# Editing a minibinder against an Ogr/Delta-type zinc finger protein

The target was a bacterial zinc finger Ogr/Delta-type domain-containing protein.

Target sequence: MTSQNPDCPYCGKTSVLTSSREVYGGRNFGPIYLCKCVPGYAYVGCHKDTIKPLGRLADKELRYWKKEAHAAFDPLWKSKKMKRGHAYGWLAEQLGISKEECHIGMFDVATCERVKYLCIAKMNSLAQNHQ

Starting binder sequence: MDFEDFKNASSPEEKLNVLAEIMEEKGFDEIFSEEQLKDYMLDFLEAAEDTPPENLQGAFDFFMDYLYDLADALAN

Folding the sequences together gives this model.
């Protein structure tokens, strides 16, 4: 029998499926898996019209580092120097994981930090080669 | 554009325009179809109208985090 709710990676207890309004106080935007073990809570949303989690529960620090990782990674494909799929393939290779496993939403803080530095270096390299 | 521009927009139409600019700045318009992205923005705008003003920043941050997670899930 398969557990429907992911365990919180911070305290190990089963997360609670609830409304996004638990996070911000207001009208429901959609379902989330929530754990209140840390200030600012740990949570993750679901695929549209499902209760399938989008990734791992993330606390405030991880949510910050996921955004930092995106800020460094996204320019690689937004600048059109790489196609988005190729950028993910490259990143997966740098991290030593499969492309299938390469989801920023699944990474921990340390991995997000590594993503940031890898992508900054790659962007600098691409700018030099563009000359 | 950012949350303050969204908060200070005087009409639902202006708020939608601010969201659209934010989505373009983040590259979401290159990840999601126009129809999907419009649907997400309208859903958020509906939620924002019933969210107390003091909680609106948190709702906006949730929405942005949600879109990033969704974009990552669709990358494969």
């Amino acid at each position: 029998m398969t557990s429907q709710n992911p365990d919180c990676p911070y305290c190990g207890k089963t997360s609670v499926l609830t409304s996004s309004r638990e996070v911000y106080g207001g009208r429901n935007f959609g379902p989330i898996y929530l754990c209140k073990c840390v200030p600012g809570y740990a949570y993750v949303g679901c695929h549209k019209d499902t209760i399938k989690p989008l990734g791992r529960l993330a606390d405030k620090e991880l949510r910050y580092w996921k955004k930092e990782a995106h800020a460094a990674f996204d320019p690689l494909w937004k600048s059109k120097k790489m196609k988005r799929g190729h950028a993910y393939g490259w990143l997966a290779e740098q991290l030593g994981i499969s492309k299938e496993e390469c989801h920023i939403g699944m990474f921990d803080v340390a991995t997000c930090e590594r993503v940031k530095y890898l992508c900054i270096a790659k962007m600098n390299s691409l700018a030099q080669n563009h000359q | 554009m950012d949350f303050e521009d969204f908060k200070n927009a005087s009409s639902p139409e202006e708020k939608l325009n601010v969201l659209a600019e934010i989505m373009e700045e983040k590259g979401f318009d290159e990840i999601f179809s126009e129809e999907q992205l419009k649907d997400y923005m309208l859903d958020f705008l509906e939620a924002a109208e019933d969210t107390p003003p003091e909680n609106l920043q948190g709702a906006f941050d949730f929405f942005m985090d949600y879109l990033y997670d969704l974009a990552d899930a669709l990358a494969n």

All structures here were computed, and every effect on binding is a prediction rather than a measurement.

## Gly27→Phe + Ala59→Lys

The predicted affinity conferred by Gly27→Phe + Ala59→Lys trailed that of the starting design, which served as the reference. Binder position 27 stayed at the fringe of the interface, while Lys59 kept alanine's contact with the target's Tyr24 and also reached Gly25. Despite some new contacts elsewhere, the binder's Ile31 left the target's Trp77, and Asp43 lost its salt bridge to the target's Lys48. Neither edit could be blamed alone.

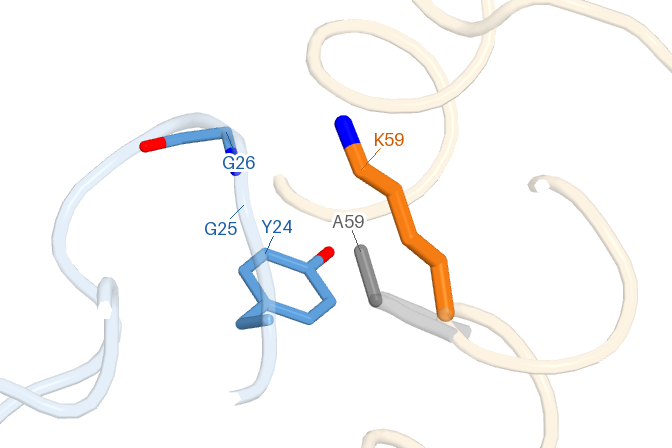
Ala59→Lys is shown with the old side chain in gray, the new in orange, and target residues Tyr24, Gly25 and Gly26 in blue. Each close-up shows one of several predicted models, with close polar atoms joined by dashes; the text follows the consensus of the predictions, so the two can differ.

## Phe63→Leu + Tyr66→Leu

What Phe63→Leu + Tyr66→Leu did was reduce predicted binding. Leu63 still met the target's Phe29. Tyr66 had rested against the target's Phe29 and Leu54 and hydrogen-bonded to the Cys46 backbone, but Leu66 only grazed them. Removing both rings probably left this hydrophobic patch poorly covered.

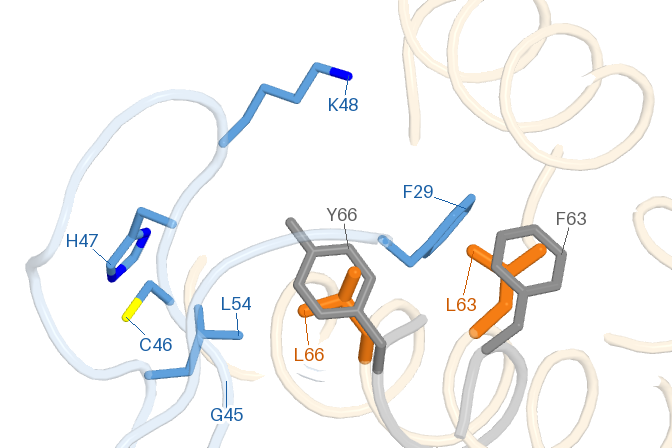
Phe63→Leu + Tyr66→Leu is shown near target residues Phe29, Cys46 and Leu54.

## Asp69→Leu

Carrying Asp69→Leu, the binder was predicted to be far weaker than the reference. Leucine preserved the contact with the target's Leu54 but could not replace aspartate's salt bridge to Lys66. Leaving that lysine without its countercharge may have contributed to the loss.

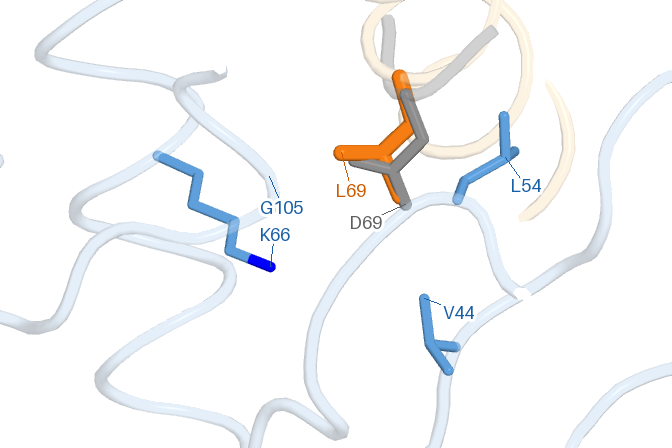
Asp69→Leu appears with target residues Val44, Leu54 and Lys66.

## Asn55→Leu + Asp72→Tyr

Were the binder to take on Asn55→Leu + Asp72→Tyr, the expected result would be a large loss of binding. Asn55 had hydrogen-bonded to the target backbone at Tyr24 and Gly25, and Asp72 to the target's His70, Tyr88 and Gly105 backbone. The variant could not be placed reliably on the target, so its contacts were unknown. Leucine's side chain cannot form hydrogen bonds, and tyrosine may have been too bulky for aspartate's polar niche.

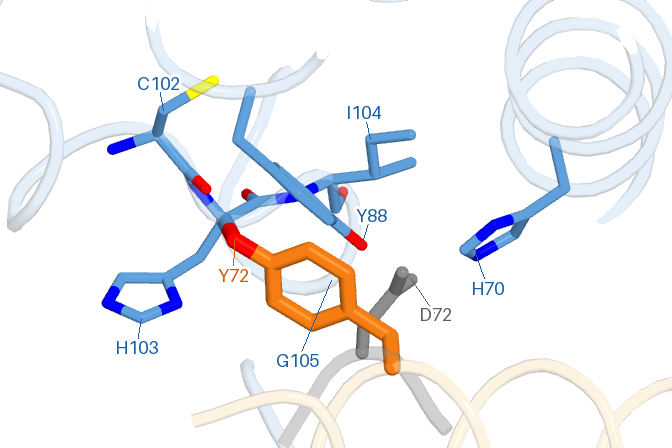
Asp72→Tyr is shown among target residues His70, Tyr88, His103 and Gly105.

## Glu30→Asp + Asn76→Asp

The computed affinity with Glu30→Asp + Asn76→Asp roughly equaled that of the reference. The shorter Asp30 largely withdrew from the target's Trp77. Asp76 gave up asparagine's hydrogen bond and packing with the target's His103 and found no lasting partner. These contacts appeared dispensable.

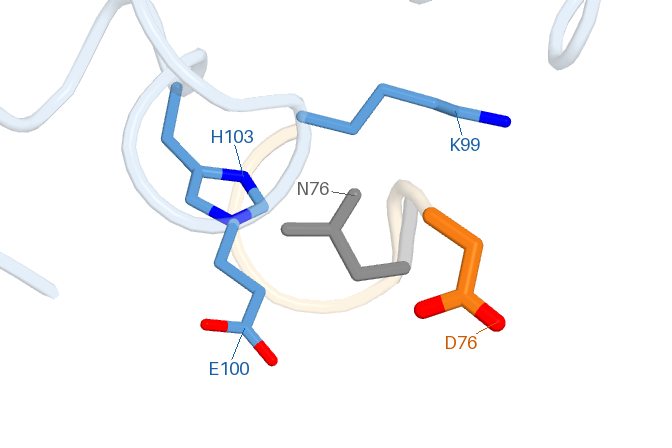
Asn76→Asp appears with target residues Lys99, Glu100 and His103.

## Ile31→Leu

In essence, Ile31→Leu left predicted binding as it was. Both isomers lay against the target's Trp77 and Arg84, suggesting that either aliphatic shape sufficed. The binder's Ala71 and Ala75 lost their respective contacts with the target's Arg84 and Tyr88 at no evident cost.

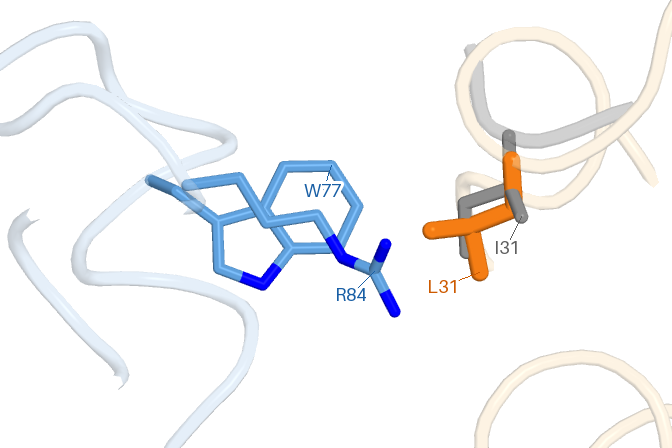
Ile31→Leu is shown beside target residues Trp77 and Arg84.

## Thr51→Val + Tyr66→Leu

With Thr51→Val + Tyr66→Leu, the binder was modeled as about as strong as the reference. Val51 loosened threonine's contact with the target's Gly26, and Leu66 kept the target's Phe29 but lost Leu54 and Cys46. Around the target's Arg27, backbone hydrogen bonds replaced some side-chain contacts. Unless these shifts masked a penalty, the earlier double-leucine loss probably involved Phe63→Leu.

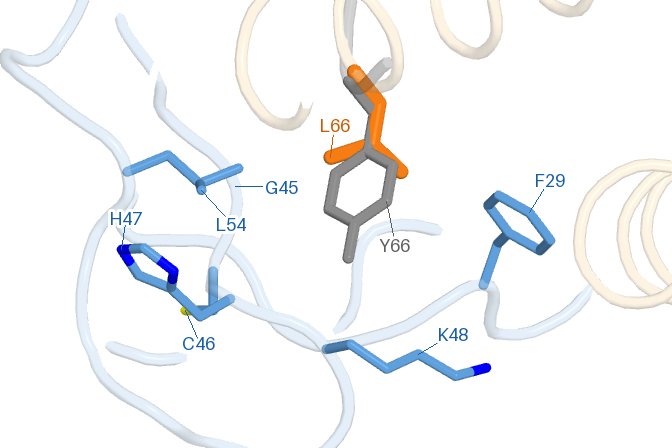
Tyr66→Leu appears with target residues Phe29, Cys46 and Leu54.

## Ala75→Val + Asn76→Gln

Adopting Ala75→Val + Asn76→Gln brought no appreciable change in predicted binding. Valine, like alanine, sat against the target's Tyr88. Gln76 stayed against the target's His103 but hydrogen-bonded to the Glu100 backbone instead, apparently an even exchange in this setting.

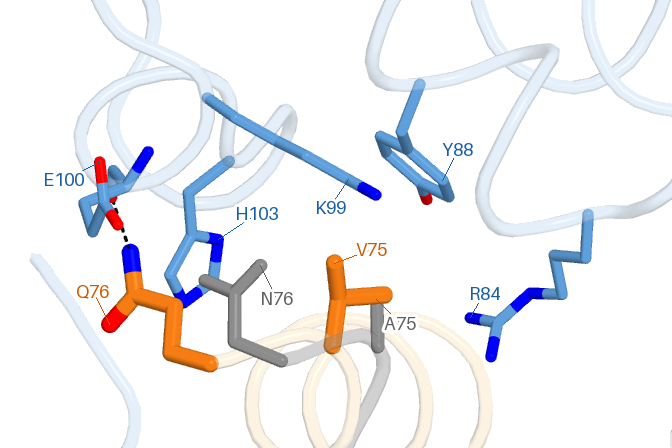
Ala75→Val + Asn76→Gln is shown near target residues Tyr88, Glu100 and His103.

## Tyr66→Phe

The modeled affinity conferred by Tyr66→Phe about matched that of the reference. The ring still covered the target's Phe29 and Leu54, while the hydrogen bond to the Cys46 backbone disappeared with the hydroxyl. That bond seemed to add little, perhaps because it barely repaid the cost of removing the hydroxyl from water.

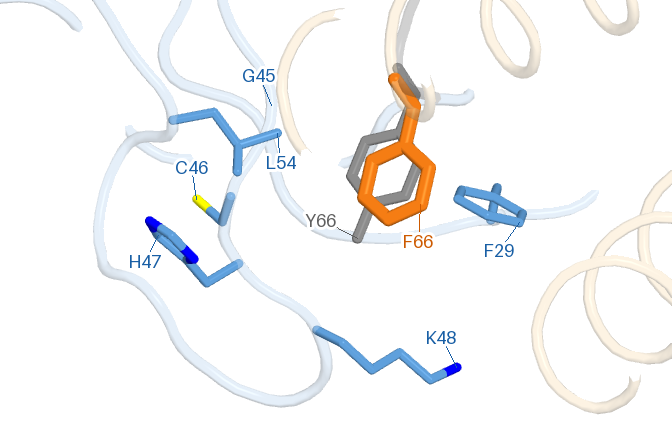
Tyr66→Phe is drawn with target residues Phe29, Cys46 and Leu54.

## Phe62→Trp

What Phe62→Trp did was sharply reduce predicted binding. Phenylalanine had nestled among the target's Ser20, Tyr24, Phe29, Ile32 and Tyr43, whereas tryptophan retained only Ser20 and Phe29. The binder's Asn55 also lost its hydrogen bond to the target's Tyr24. The larger indole probably could not seat itself in a pocket suited to a phenyl ring.

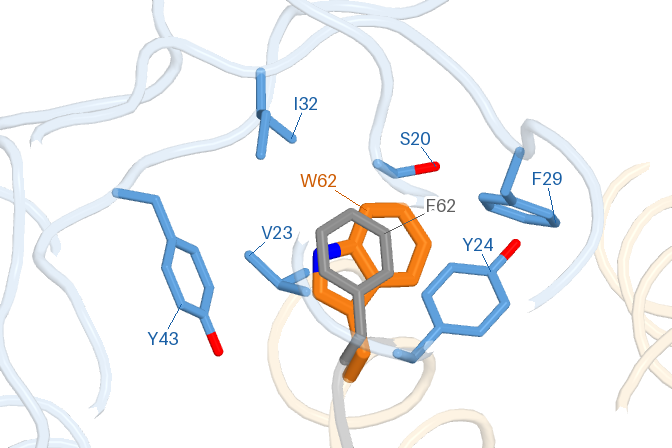
Phe62→Trp is shown among target residues Ser20, Tyr24, Phe29, Ile32 and Tyr43.

## Tyr68→Gly

Carrying Tyr68→Gly, the binder was predicted to be weaker than the reference. The ring's packing against the target's His70 all but vanished, and the binder's Ala71 and Asp72 lost hydrogen bonds to the target's Arg84 and Tyr88, respectively. Besides removing contact surface, flexible glycine may have loosened the binder's fourth helix.

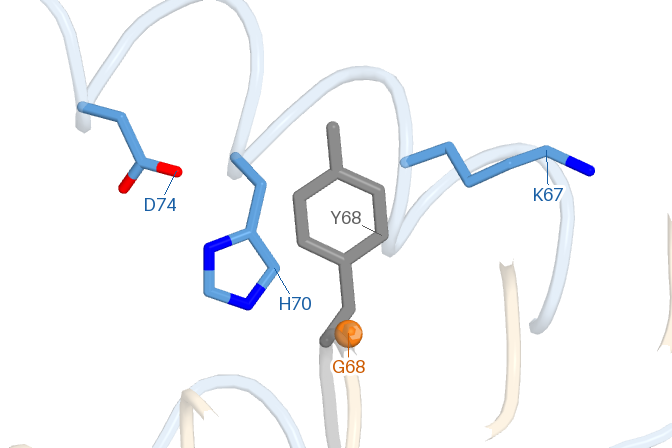
Tyr68→Gly appears with target residues Lys67, His70 and Asp74.

## Asp43→Ser + Leu70→Tyr

When the binder took on Asp43→Ser + Leu70→Tyr, predicted binding improved, and this variant became the reference. In the third helix, Ser43 traded aspartate's salt bridge with the target's Lys48 for contact with Phe29. In the fourth, Tyr70 kept leucine's contact with the target's Leu54, extended to His47 and Lys48, and hydrogen-bonded to the Lys48 backbone. The longer reach and polar tip of tyrosine offered a plausible explanation, although neither edit was tested alone. The binder's Ala47 also gained a backbone hydrogen bond with the target's Arg27.

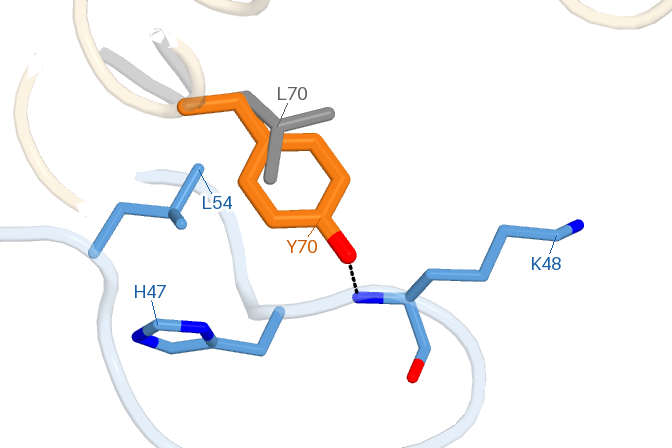
Leu70→Tyr is shown beside target residues His47, Lys48 and Leu54.

## Asn55→Leu + Asp69→Glu

The predicted affinity conferred by Asn55→Leu + Asp69→Glu fell far below that of the new reference. Glu69 preserved both the contact with the target's Leu54 and the salt bridge to Lys66. Leu55 lay against the target's Gly25, having lost asparagine's packing and hydrogen bond with Tyr24. Both variants containing Leu55 had now fared very poorly, which cast suspicion on it, though glutamate's extra length may also have mattered.

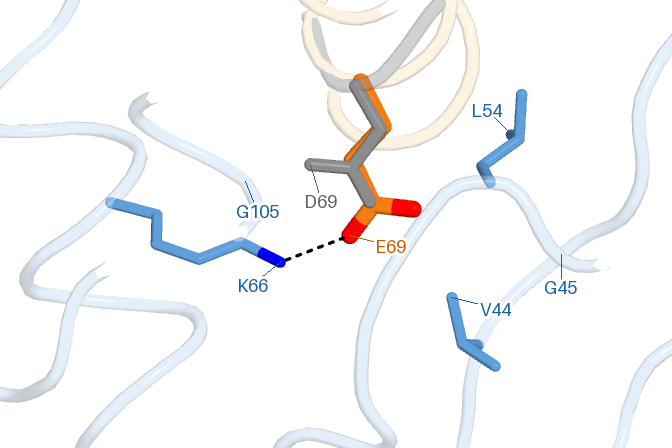
Asp69→Glu is drawn with target residues Val44, Leu54 and Lys66.

## Glu30→Tyr + Asp50→Thr

The effect of Glu30→Tyr + Asp50→Thr was a steep drop in computed binding. Tyr30 stayed against the target's Trp77 but lacked the salt bridge to Lys80 that glutamate made in this reference. Thr50 only brushed the target's Arg27, where aspartate had packed, and the binder's Ala47 lost its backbone bond to that arginine. Each edit removed an acid near a basic target residue, so either could have contributed.

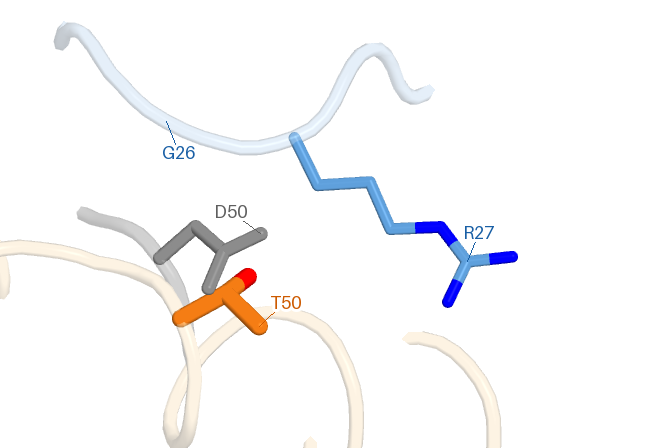
Asp50→Thr appears with target residues Gly26 and Arg27.

## Asn76→Gln

Carrying Asn76→Gln, the binder was predicted to be stronger than the reference, and replaced it. The terminal residue gave up hydrogen bonds to the target's His103 and Cys102 backbone and settled against Glu100, while the binder's Phe62 gained contact with the target's Val23. These contacts did not clearly explain the gain. The same edit had been neutral alongside Ala75→Val in the starting design, so its value seemed to depend on context.

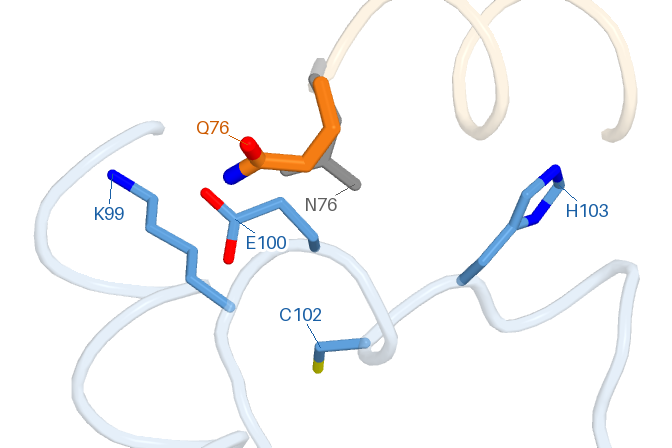
Asn76→Gln is shown near target residues Glu100, Cys102 and His103.

## Asp50→Thr

Were the binder to take on Asp50→Thr alone, the predicted result would be a large loss of binding. Threonine still touched the target's Arg27 but could not form the salt bridge that aspartate made in this reference. The binder's Ala47 lost its contacts with the target's Tyr24 and Arg27, and Ser43 left the target's Phe29. Aspartate probably anchored this stretch of the third helix, and its removal could account for the earlier loss alongside Glu30→Tyr.

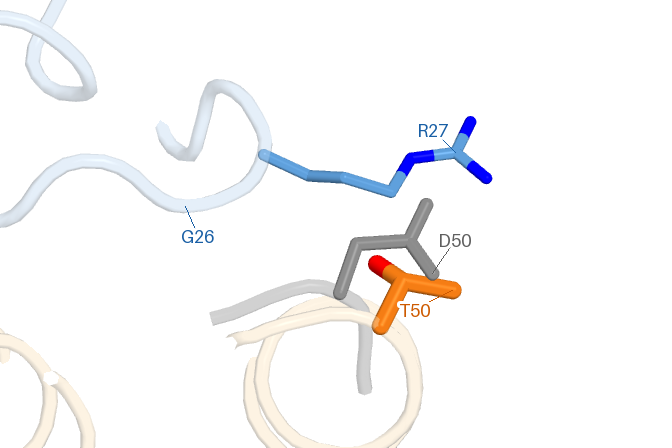
Asp50→Thr is drawn beside target residues Gly26 and Arg27.

## What the target wants from a binder

The best design carried Asp43→Ser + Leu70→Tyr + Asn76→Gln. It was predicted to bind far better than the starting design, with a confidently modeled interface.

Final binder sequence: MDFEDFKNASSPEEKLNVLAEIMEEKGFDEIFSEEQLKDYMLSFLEAAEDTPPENLQGAFDFFMDYLYDYADALAQ

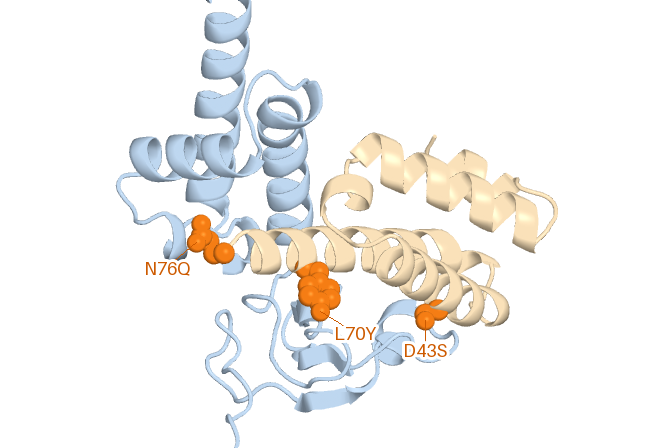
The whole final complex is shown with the target in pale blue, the binder in pale orange, and the side chains that differ from the start as orange spheres.

The predictions favored an aromatic face on the binder's fourth helix: Phe62 in the pocket lined by the target's Tyr24, Phe29 and Tyr43, Tyr68 against the target's His70, and probably Phe63 on the target's Phe29. Tyr70, reaching the target's His47 and Lys48, was favored together with a small serine at binder position 43. In that setting, glutamine was preferred to asparagine at position 76.

Around this face, the predictions favored short acids, with Asp50 facing the target's Arg27 and Asp69 facing its Lys66. The binder's hydrogen-bonding Asn55 and Asp72 also appeared worth keeping, although that evidence came only from paired edits. Binder position 31 tolerated leucine, and position 66 phenylalanine.

The changes to avoid, by these predictions, were enlarging the binder's Phe62 to tryptophan, reducing Tyr68 to glycine, removing the rings at positions 63 and 66 together, and replacing Asp50 or Asp69 with uncharged side chains.